# Substitutions in an antibody Fv against an HMA domain-containing protein

The starting design is an antibody Fv with no reliably predicted position on its target, an HMA domain-containing protein from Myxococcota.

Target sequence: MRAPPPRLRIREENDTMTESTNRETRLRVTGMTCMSCVRHVDHALRDLDGVAAVQVRLREGEALVEHDPARATVDEMIAALRDAGYDAAAA

Starting design: VH: EVQLVQSGAEVKKPGASVKVSCKASGYTLTDYIMHWVRQAPGQGLEWIGGIDLKDDLTVYRRKFQGRVTMTADTSTSTVYMELSSLRSEDTAVYYCARAANNSSLDVWGQGTLVTVSS VL: DVQVTQSPSSLSASVGDRVTITCRSSQSLQDDNGKNQLSWYLHKPGKAPQLLIYEASNRASGVPDRFSGSGSGTDFTLTISSLQPEDFATYYCMQSFADPFTFGQGTKVEIK

Predicted structure:
């Protein structure tokens, strides 16, 4: 399920809209053969500036990434996974 | 110094359950995957499964699926392995072992003998 | 499941001998970074197993230089260059490339 679009707030204070720029991207990840791979994939993605959260789903071969696309692009995330030894693509 | 200290020996009857504890010190429990390995008398080492607290993931060897449960209490830095429906073949020394980032088992507990006899 | 098979199952040796133990895997243990997910352990009765070698060839901290590992892909070797009295033990290889982790059946090194 896709996160709802950011809401425009008129004259609200104390409410940061930083998370309104984040999106959730689903990546298909190949090469995850054991539970250690989950840690490696998680670490590779979290090391990118602009990644807020990562959920690796070992049996599904997926990573769900909450990120600011202006700071961490999908292509950068795929490159980080490839550098860590895992092929990935946007689902 | 990194240490894993396990609970003491257990004697159980067939059909019972056993819960072995493994207390970690010298590191943050959630930073490393914890594995369980056993050795039955006269046999080699056998992997049972592992628990990754950071990723909320457990993986069990198929032969133990449905009989084994791994849990943890981060407030006491302790992991547990519970094996149910015990059989005489489950008599073994049970070890907890921490996985290094290179996936080797770099720190081991002292072992817990579980004896299953009628 | 990935199978690993050790050879020999046992051997007799004297202090000072060079000892070689092999481990063969049913499939390559080399990951996409070129690392071989194979480790070696020493086990004595009544004691916890001890990590000797990780990633096929790297000695763990505190392990004496007489222990070395070599090999890649499916064929791996543990060598003890000059056997010491404390080295009489059972040795295991373990693959960590894929779940379930699997051990070789062990090699018992006995005093001649």

All structures and effects on binding are computed judgments of a predicted interface, not measurements. Binder residues carry HC (heavy chain) or LC (light chain), unprefixed residues belong to the target, and numbering is sequential along each chain. Each candidate is built on and compared with the incumbent, the best design so far.

## Candidate 1

Q: What does HC I33P + LC D32I do to binding?

A: Predicted binding is essentially unchanged. These CDR-H1 and CDR-L1 substitutions leave the pose uncertain, and neither is kept.

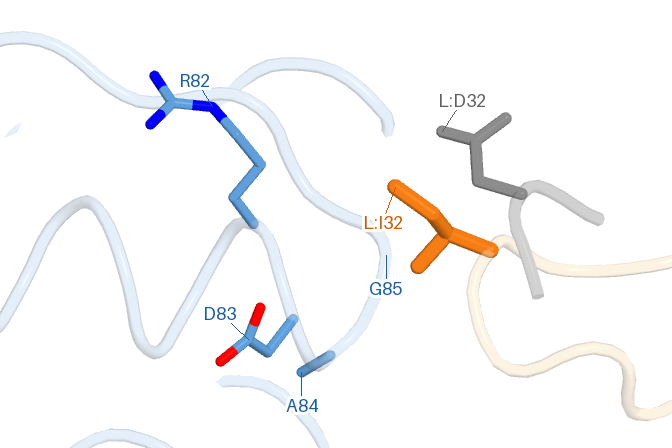
LC D32I near target R82, D83, A84 and G85, with the old side chain gray, the new one orange and target residues blue. Dashes in these pictures mark polar contacts in a single prediction; the text counts only contacts that most of the models share.

## Candidate 2

Q: Does HC I51M + HC N101H help or harm binding?

A: Neither, really, in the prediction. With CDR-H2 and CDR-H3 altered, the Fv still cannot be placed reliably, and the start stays.

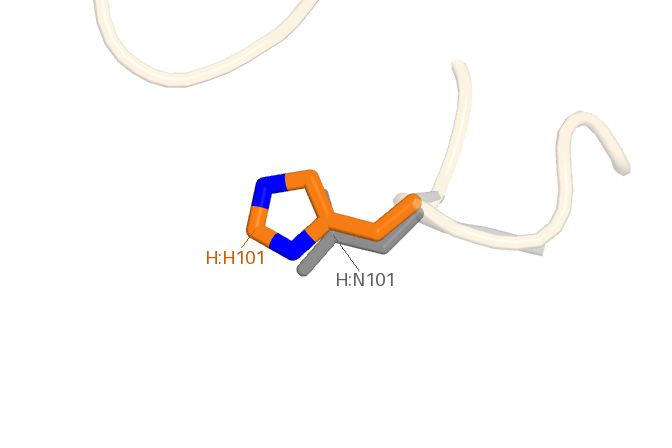
HC N101H, with no target residue close enough to draw.

## Candidate 3

Q: How does HC K54Y compare with the incumbent?

A: It probably matches it in predicted binding. The CDR-H2 tyrosine rests against P5, P6, R39 and D42 and hydrogen-bonds to D42, but these contacts bring no clear advantage, and it is dropped.

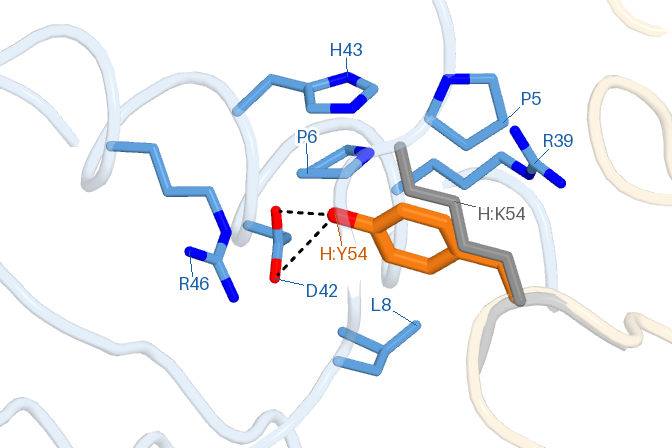
HC K54Y near target P5, P6, R39 and D42, with the old binder overlaid on the new pose.

## Candidate 4

Q: Does HC D52W enhance affinity over the incumbent?

A: No, predicted affinity is comparable. A bulky aromatic replacing this CDR-H2 acid leaves the pose unresolved and is not kept.

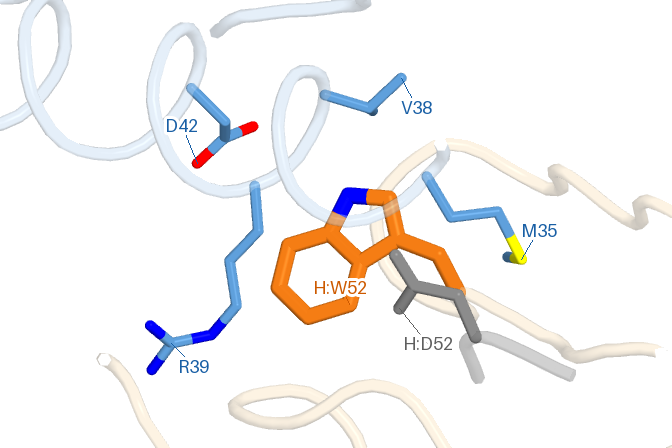
HC D52W near target M35, V38, R39 and D42.

## Candidate 5

Q: What effect does LC N33H + LC D99R have?

A: It impairs predicted binding and is rejected. CDR-L1 gains a histidine and a CDR-L3 charge reverses, but there are no dependable contacts to explain the decline.

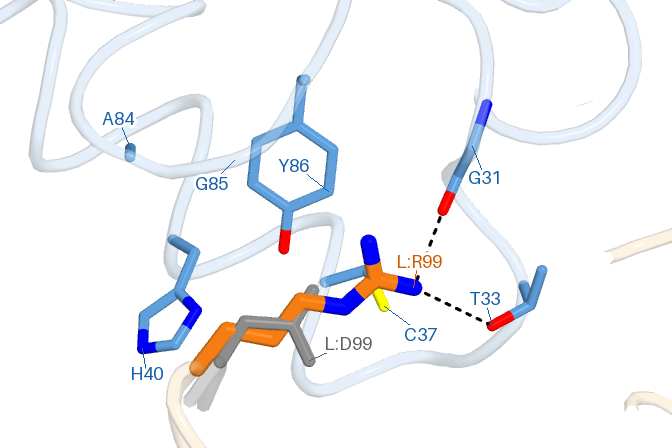
LC D99R near target T33, C37, H40 and Y86, with the old binder overlaid on the new pose.

## Candidate 6

Q: Is HC D31Y + HC D52S helpful or harmful?

A: Harmful to predicted binding, so the start remains the incumbent. CDR-H1 and CDR-H2 each lose an acid, but the uncertain pose leaves the cause open.

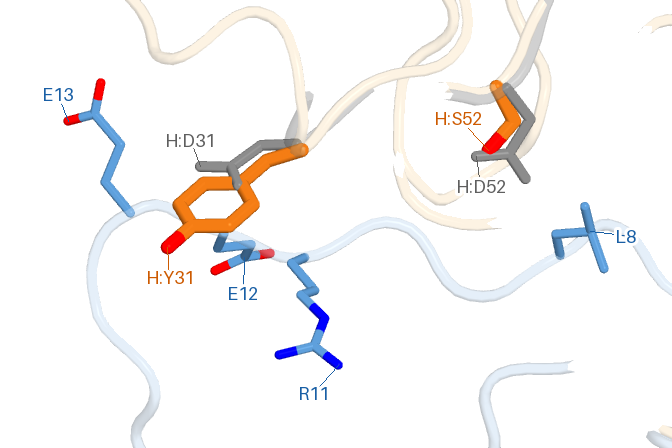
HC D31Y + HC D52S near target L8, R11, E12 and E13, with the old binder overlaid on the new pose.

## Candidate 7

Q: How does LC A98Q fare against the incumbent?

A: Its modelled binding is probably similar. The CDR-L3 glutamine lies against target loop residue T33 without evident benefit and is set aside.

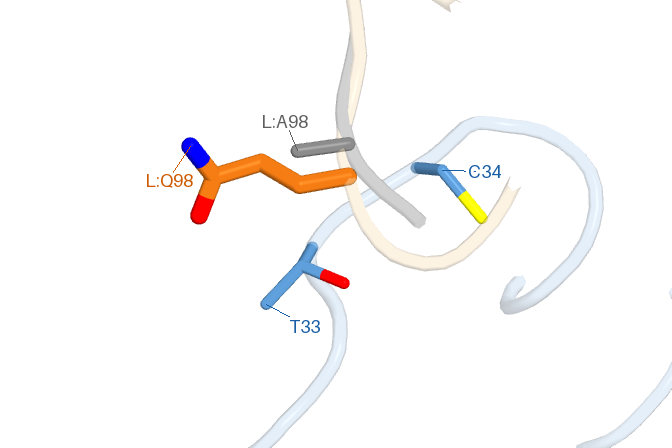
LC A98Q near target T33 and C34.

## Candidate 8

Q: Does LC D31R raise affinity?

A: Yes, predicted affinity rises greatly, and this becomes the incumbent. The previously unplaced Fv now has a defined pose, in which the CDR-L1 arginine hydrogen-bonds to T33 and the G31 backbone and leans on Y86. Arginine's reach and hydrogen-bond donors likely suit these target loops, whereas aspartate is short and ordinarily only accepts such bonds.

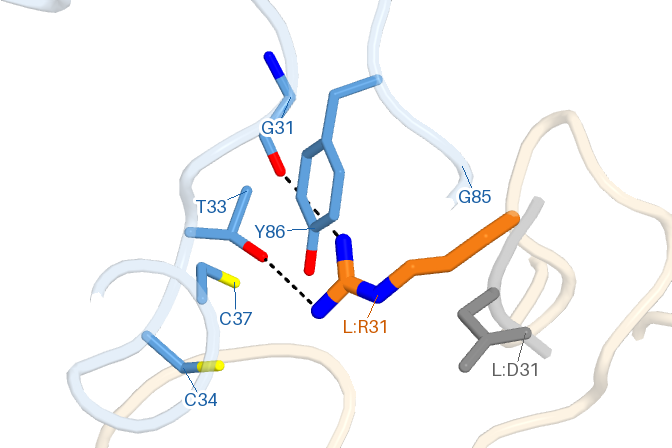
LC D31R near target G31, T33, G85 and Y86.

## Candidate 9

Q: What does HC D55F do to binding?

A: It greatly enhances predicted binding and is carried forward. The CDR-H2 aspartate touches V38 and forms a salt bridge with R39, but sits near the like-charged D42. Phenylalanine lies against all of these helix residues, so broader packing and relief from repulsion plausibly outweigh the lost salt bridge.

Elsewhere, HC D52 gains contact with M35, HC L57 with V38 and LC R31 with G85, while HC K54 no longer sits near the positive R46. HC H35 loses contact with M35, and HC S103 its hydrogen bond to H40.

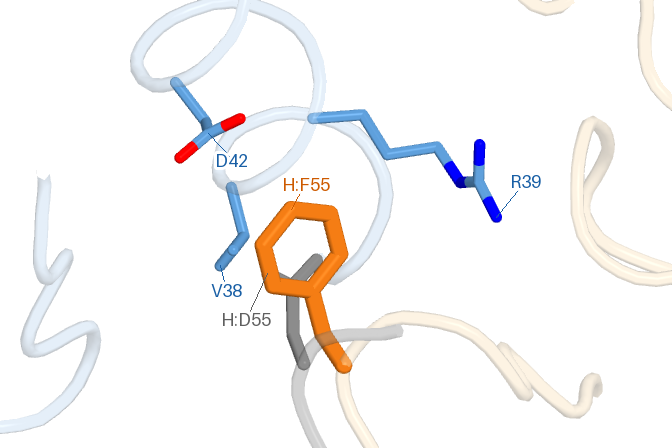
HC D55F near target V38, R39 and D42.

## Candidate 10

Q: Does HC D31E + HC T58F help or harm?

A: Neither, by prediction, so the incumbent stays. HC E31 in CDR-H1 keeps a bond to R39 through its backbone, which needs no particular side chain. HC position 58 in CDR-H2 only grazes M35 either way.

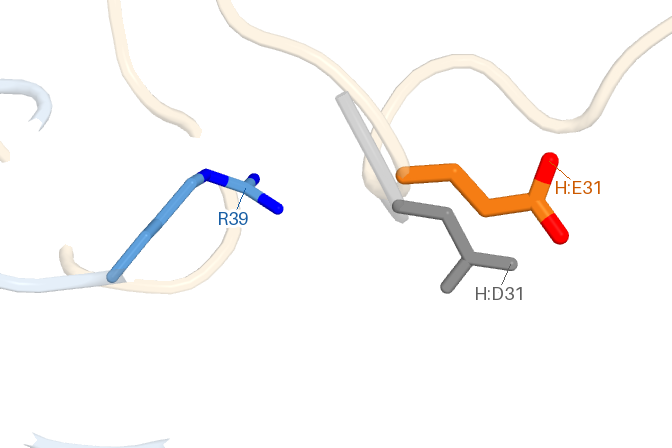
HC D31E near target R39.

## Candidate 11

Q: How does HC Y32I measure up?

A: It probably equals the incumbent in predicted binding and is not kept. Either CDR-H1 side chain merely brushes R39. HC D31 loses its backbone bond to R39 and the positive HC K54 comes near that arginine, at no clear cost.

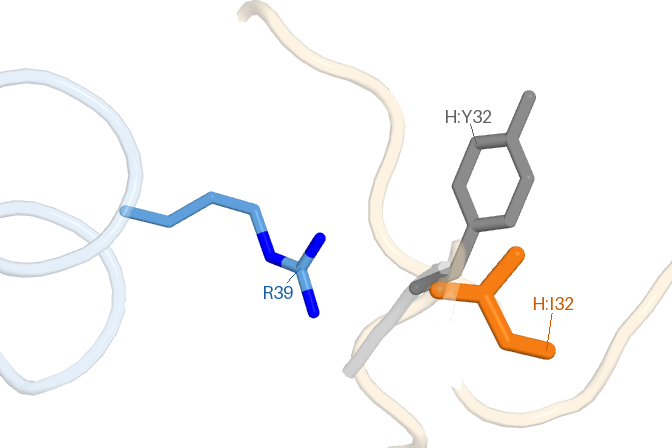
HC Y32I near target R39.

## Candidate 12

Q: Does HC D52Y show enhanced affinity?

A: No, predicted affinity is diminished, and the aspartate stays. This CDR-H2 acid contacts M35 and R39 and forms a salt bridge with the latter; tyrosine touches V38 and R39 but cannot pair charges.

R39 also loses contacts with HC T30, HC K54 and HC F55, suggesting that the aspartate helps position it. New contacts from HC Y32 to R39 and HC H35 to M35, plus a salt bridge from HC K54 to D42, apparently fail to compensate. HC D52W may be neutral in candidate 4 because there is no settled interface to disturb.

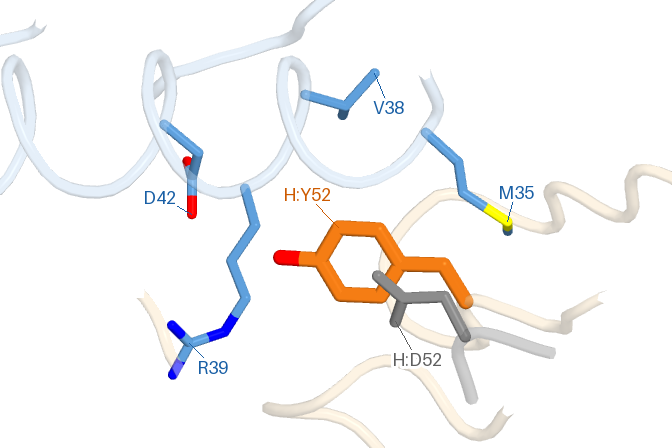
HC D52Y near target M35, V38, R39 and D42.

## Candidate 13

Q: How does LC D32S affect binding?

A: It leaves predicted binding about the same and is dropped. The CDR-L1 aspartate contacts G85 and bonds to the G85 and D87 backbones, but lies near D87's negative charge. Serine removes that repulsion and bonds to the G85 and Y86 backbones, seemingly an even trade.

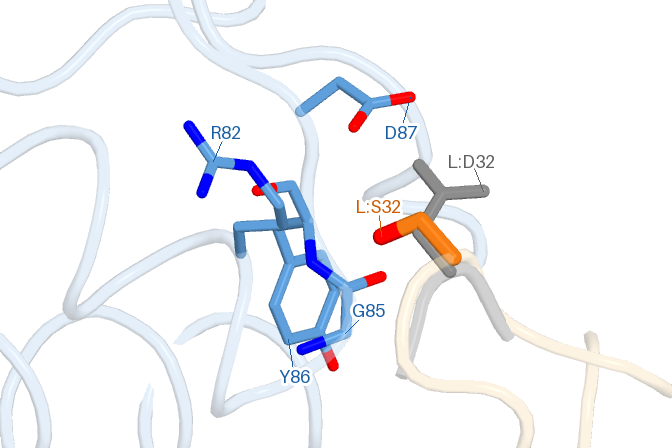
LC D32S near target R82, G85, Y86 and D87.

## Candidate 14

Q: Does HC S103D + LC D32V help or harm?

A: It helps predicted binding, and both substitutions join the incumbent. In CDR-H3, HC D103 keeps serine's hydrogen bond to S36 and adds bonding and packing with H40, though HC N101 loses its backbone bond to H40. LC V32 exchanges aspartate's hydrogen bonds and repulsion for packing against R82, G85, Y86 and D87. Either substitution could supply the gain, since neither is tested alone.

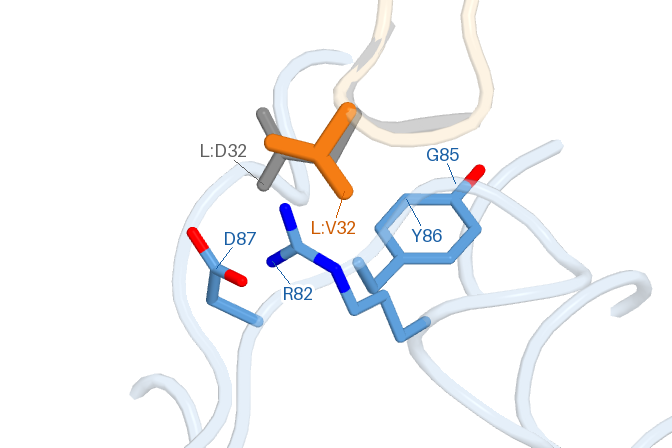
LC D32V near target R82, G85, Y86 and D87.

## Candidate 15

Q: How does HC T30Q + LC V32Y compare with the incumbent?

A: Predicted binding is probably level, so neither is kept. HC Q30 preserves the CDR-H1 backbone bond to R39. LC Y32 touches target T30 instead of R82 and adds a backbone bond with G85, while LC N33 loses its bond to the A84 backbone.

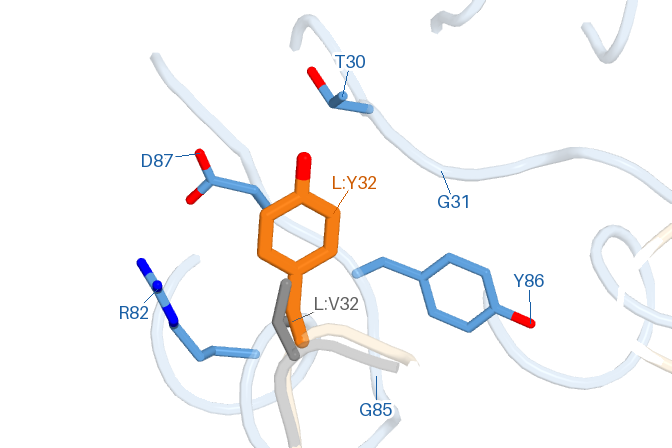
LC V32Y near target T30, R82, G85, Y86 and D87.

## Candidate 16

Q: Does LC R31W + LC F97V improve affinity?

A: No, computed affinity falls, and the incumbent stands. Tryptophan contacts H40, G85 and Y86 but lacks arginine's bonds to G31 and T33. In CDR-L3, valine retains the backbone bond to T33 but loses phenylalanine's packing there. HC D103 also loses packing against H40. Either substitution may be responsible.

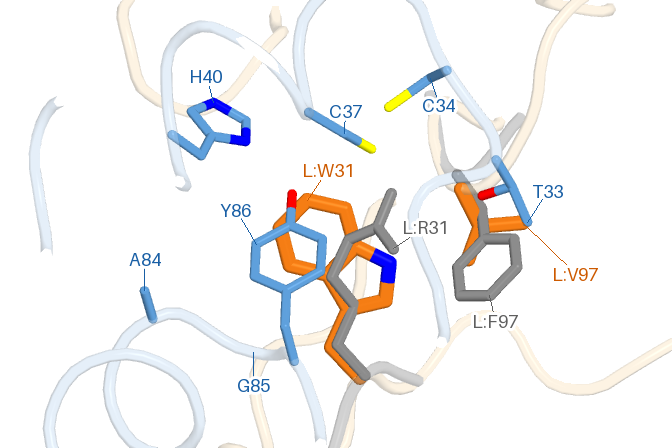
LC R31W + LC F97V near target T33, H40, G85 and Y86.

## Candidate 17

Q: What does LC R31S + LC D99T do to binding?

A: It severely impairs predicted binding and is rejected. Serine scarcely reaches G85 and loses arginine's contacts with G31, T33 and Y86. LC T99 in CDR-L3 keeps the bonds to the T33 and M35 backbones but no longer touches C34.

Elsewhere, HC D52 loses contact with M35, HC L57 with V38 and LC N33 with A84, though HC N101 regains its bond to H40. Losing the arginine is a plausible cause, but the pair does not isolate it.

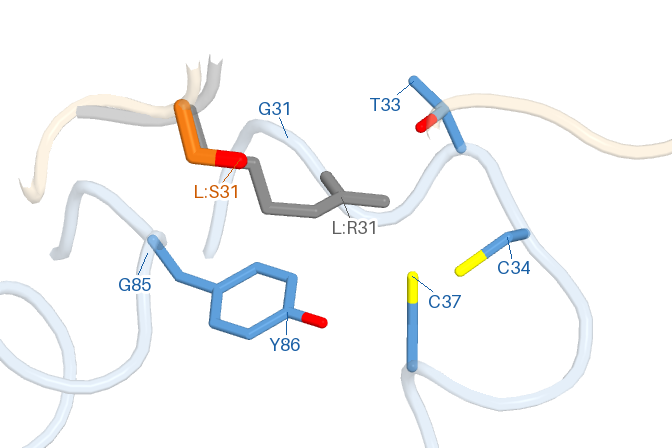
LC R31S near target G31, T33, G85 and Y86.

## The final design and what the target wants

The overall best is candidate 14, carrying HC D55F + HC S103D + LC D31R + LC D32V. Its interface is confidently modelled, and its predicted binding is far better than the start's.

Final design: VH: EVQLVQSGAEVKKPGASVKVSCKASGYTLTDYIMHWVRQAPGQGLEWIGGIDLKFDLTVYRRKFQGRVTMTADTSTSTVYMELSSLRSEDTAVYYCARAANNDSLDVWGQGTLVTVSS VL: DVQVTQSPSSLSASVGDRVTITCRSSQSLQRVNGKNQLSWYLHKPGKAPQLLIYEASNRASGVPDRFSGSGSGTDFTLTISSLQPEDFATYYCMQSFADPFTFGQGTKVEIK

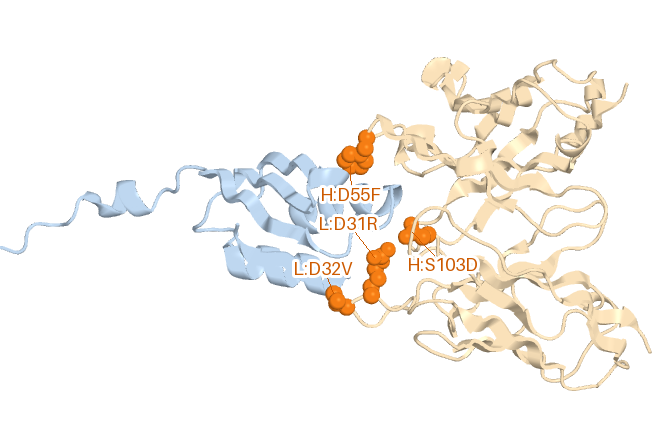
The whole final complex, with the target pale blue, the binder pale orange and side chains differing from the start as orange spheres.

The predictions most clearly favor a long hydrogen-bond donor, arginine, at LC 31 to reach G31 and T33, and a nonpolar aromatic, phenylalanine, at HC 55 against V38, R39 and D42. They also favor aspartate at HC 52 to pair with R39 and, as a combination, aspartate at HC 103 beside S36 and H40 with valine at LC 32 against the G85–D87 loop.

Around these, hydrophobic HC I33, HC L57 and HC V59 cover M35, while LC F97 and LC D99 hold the T33–M35 stretch. The predictions argue against an acid at HC 55 facing D42, a bulky replacement for HC D52, and changes that give up LC R31's hydrogen bonds. They show little to gain from the substitutions tried where the binder only grazes the target or bonds solely through its own backbone.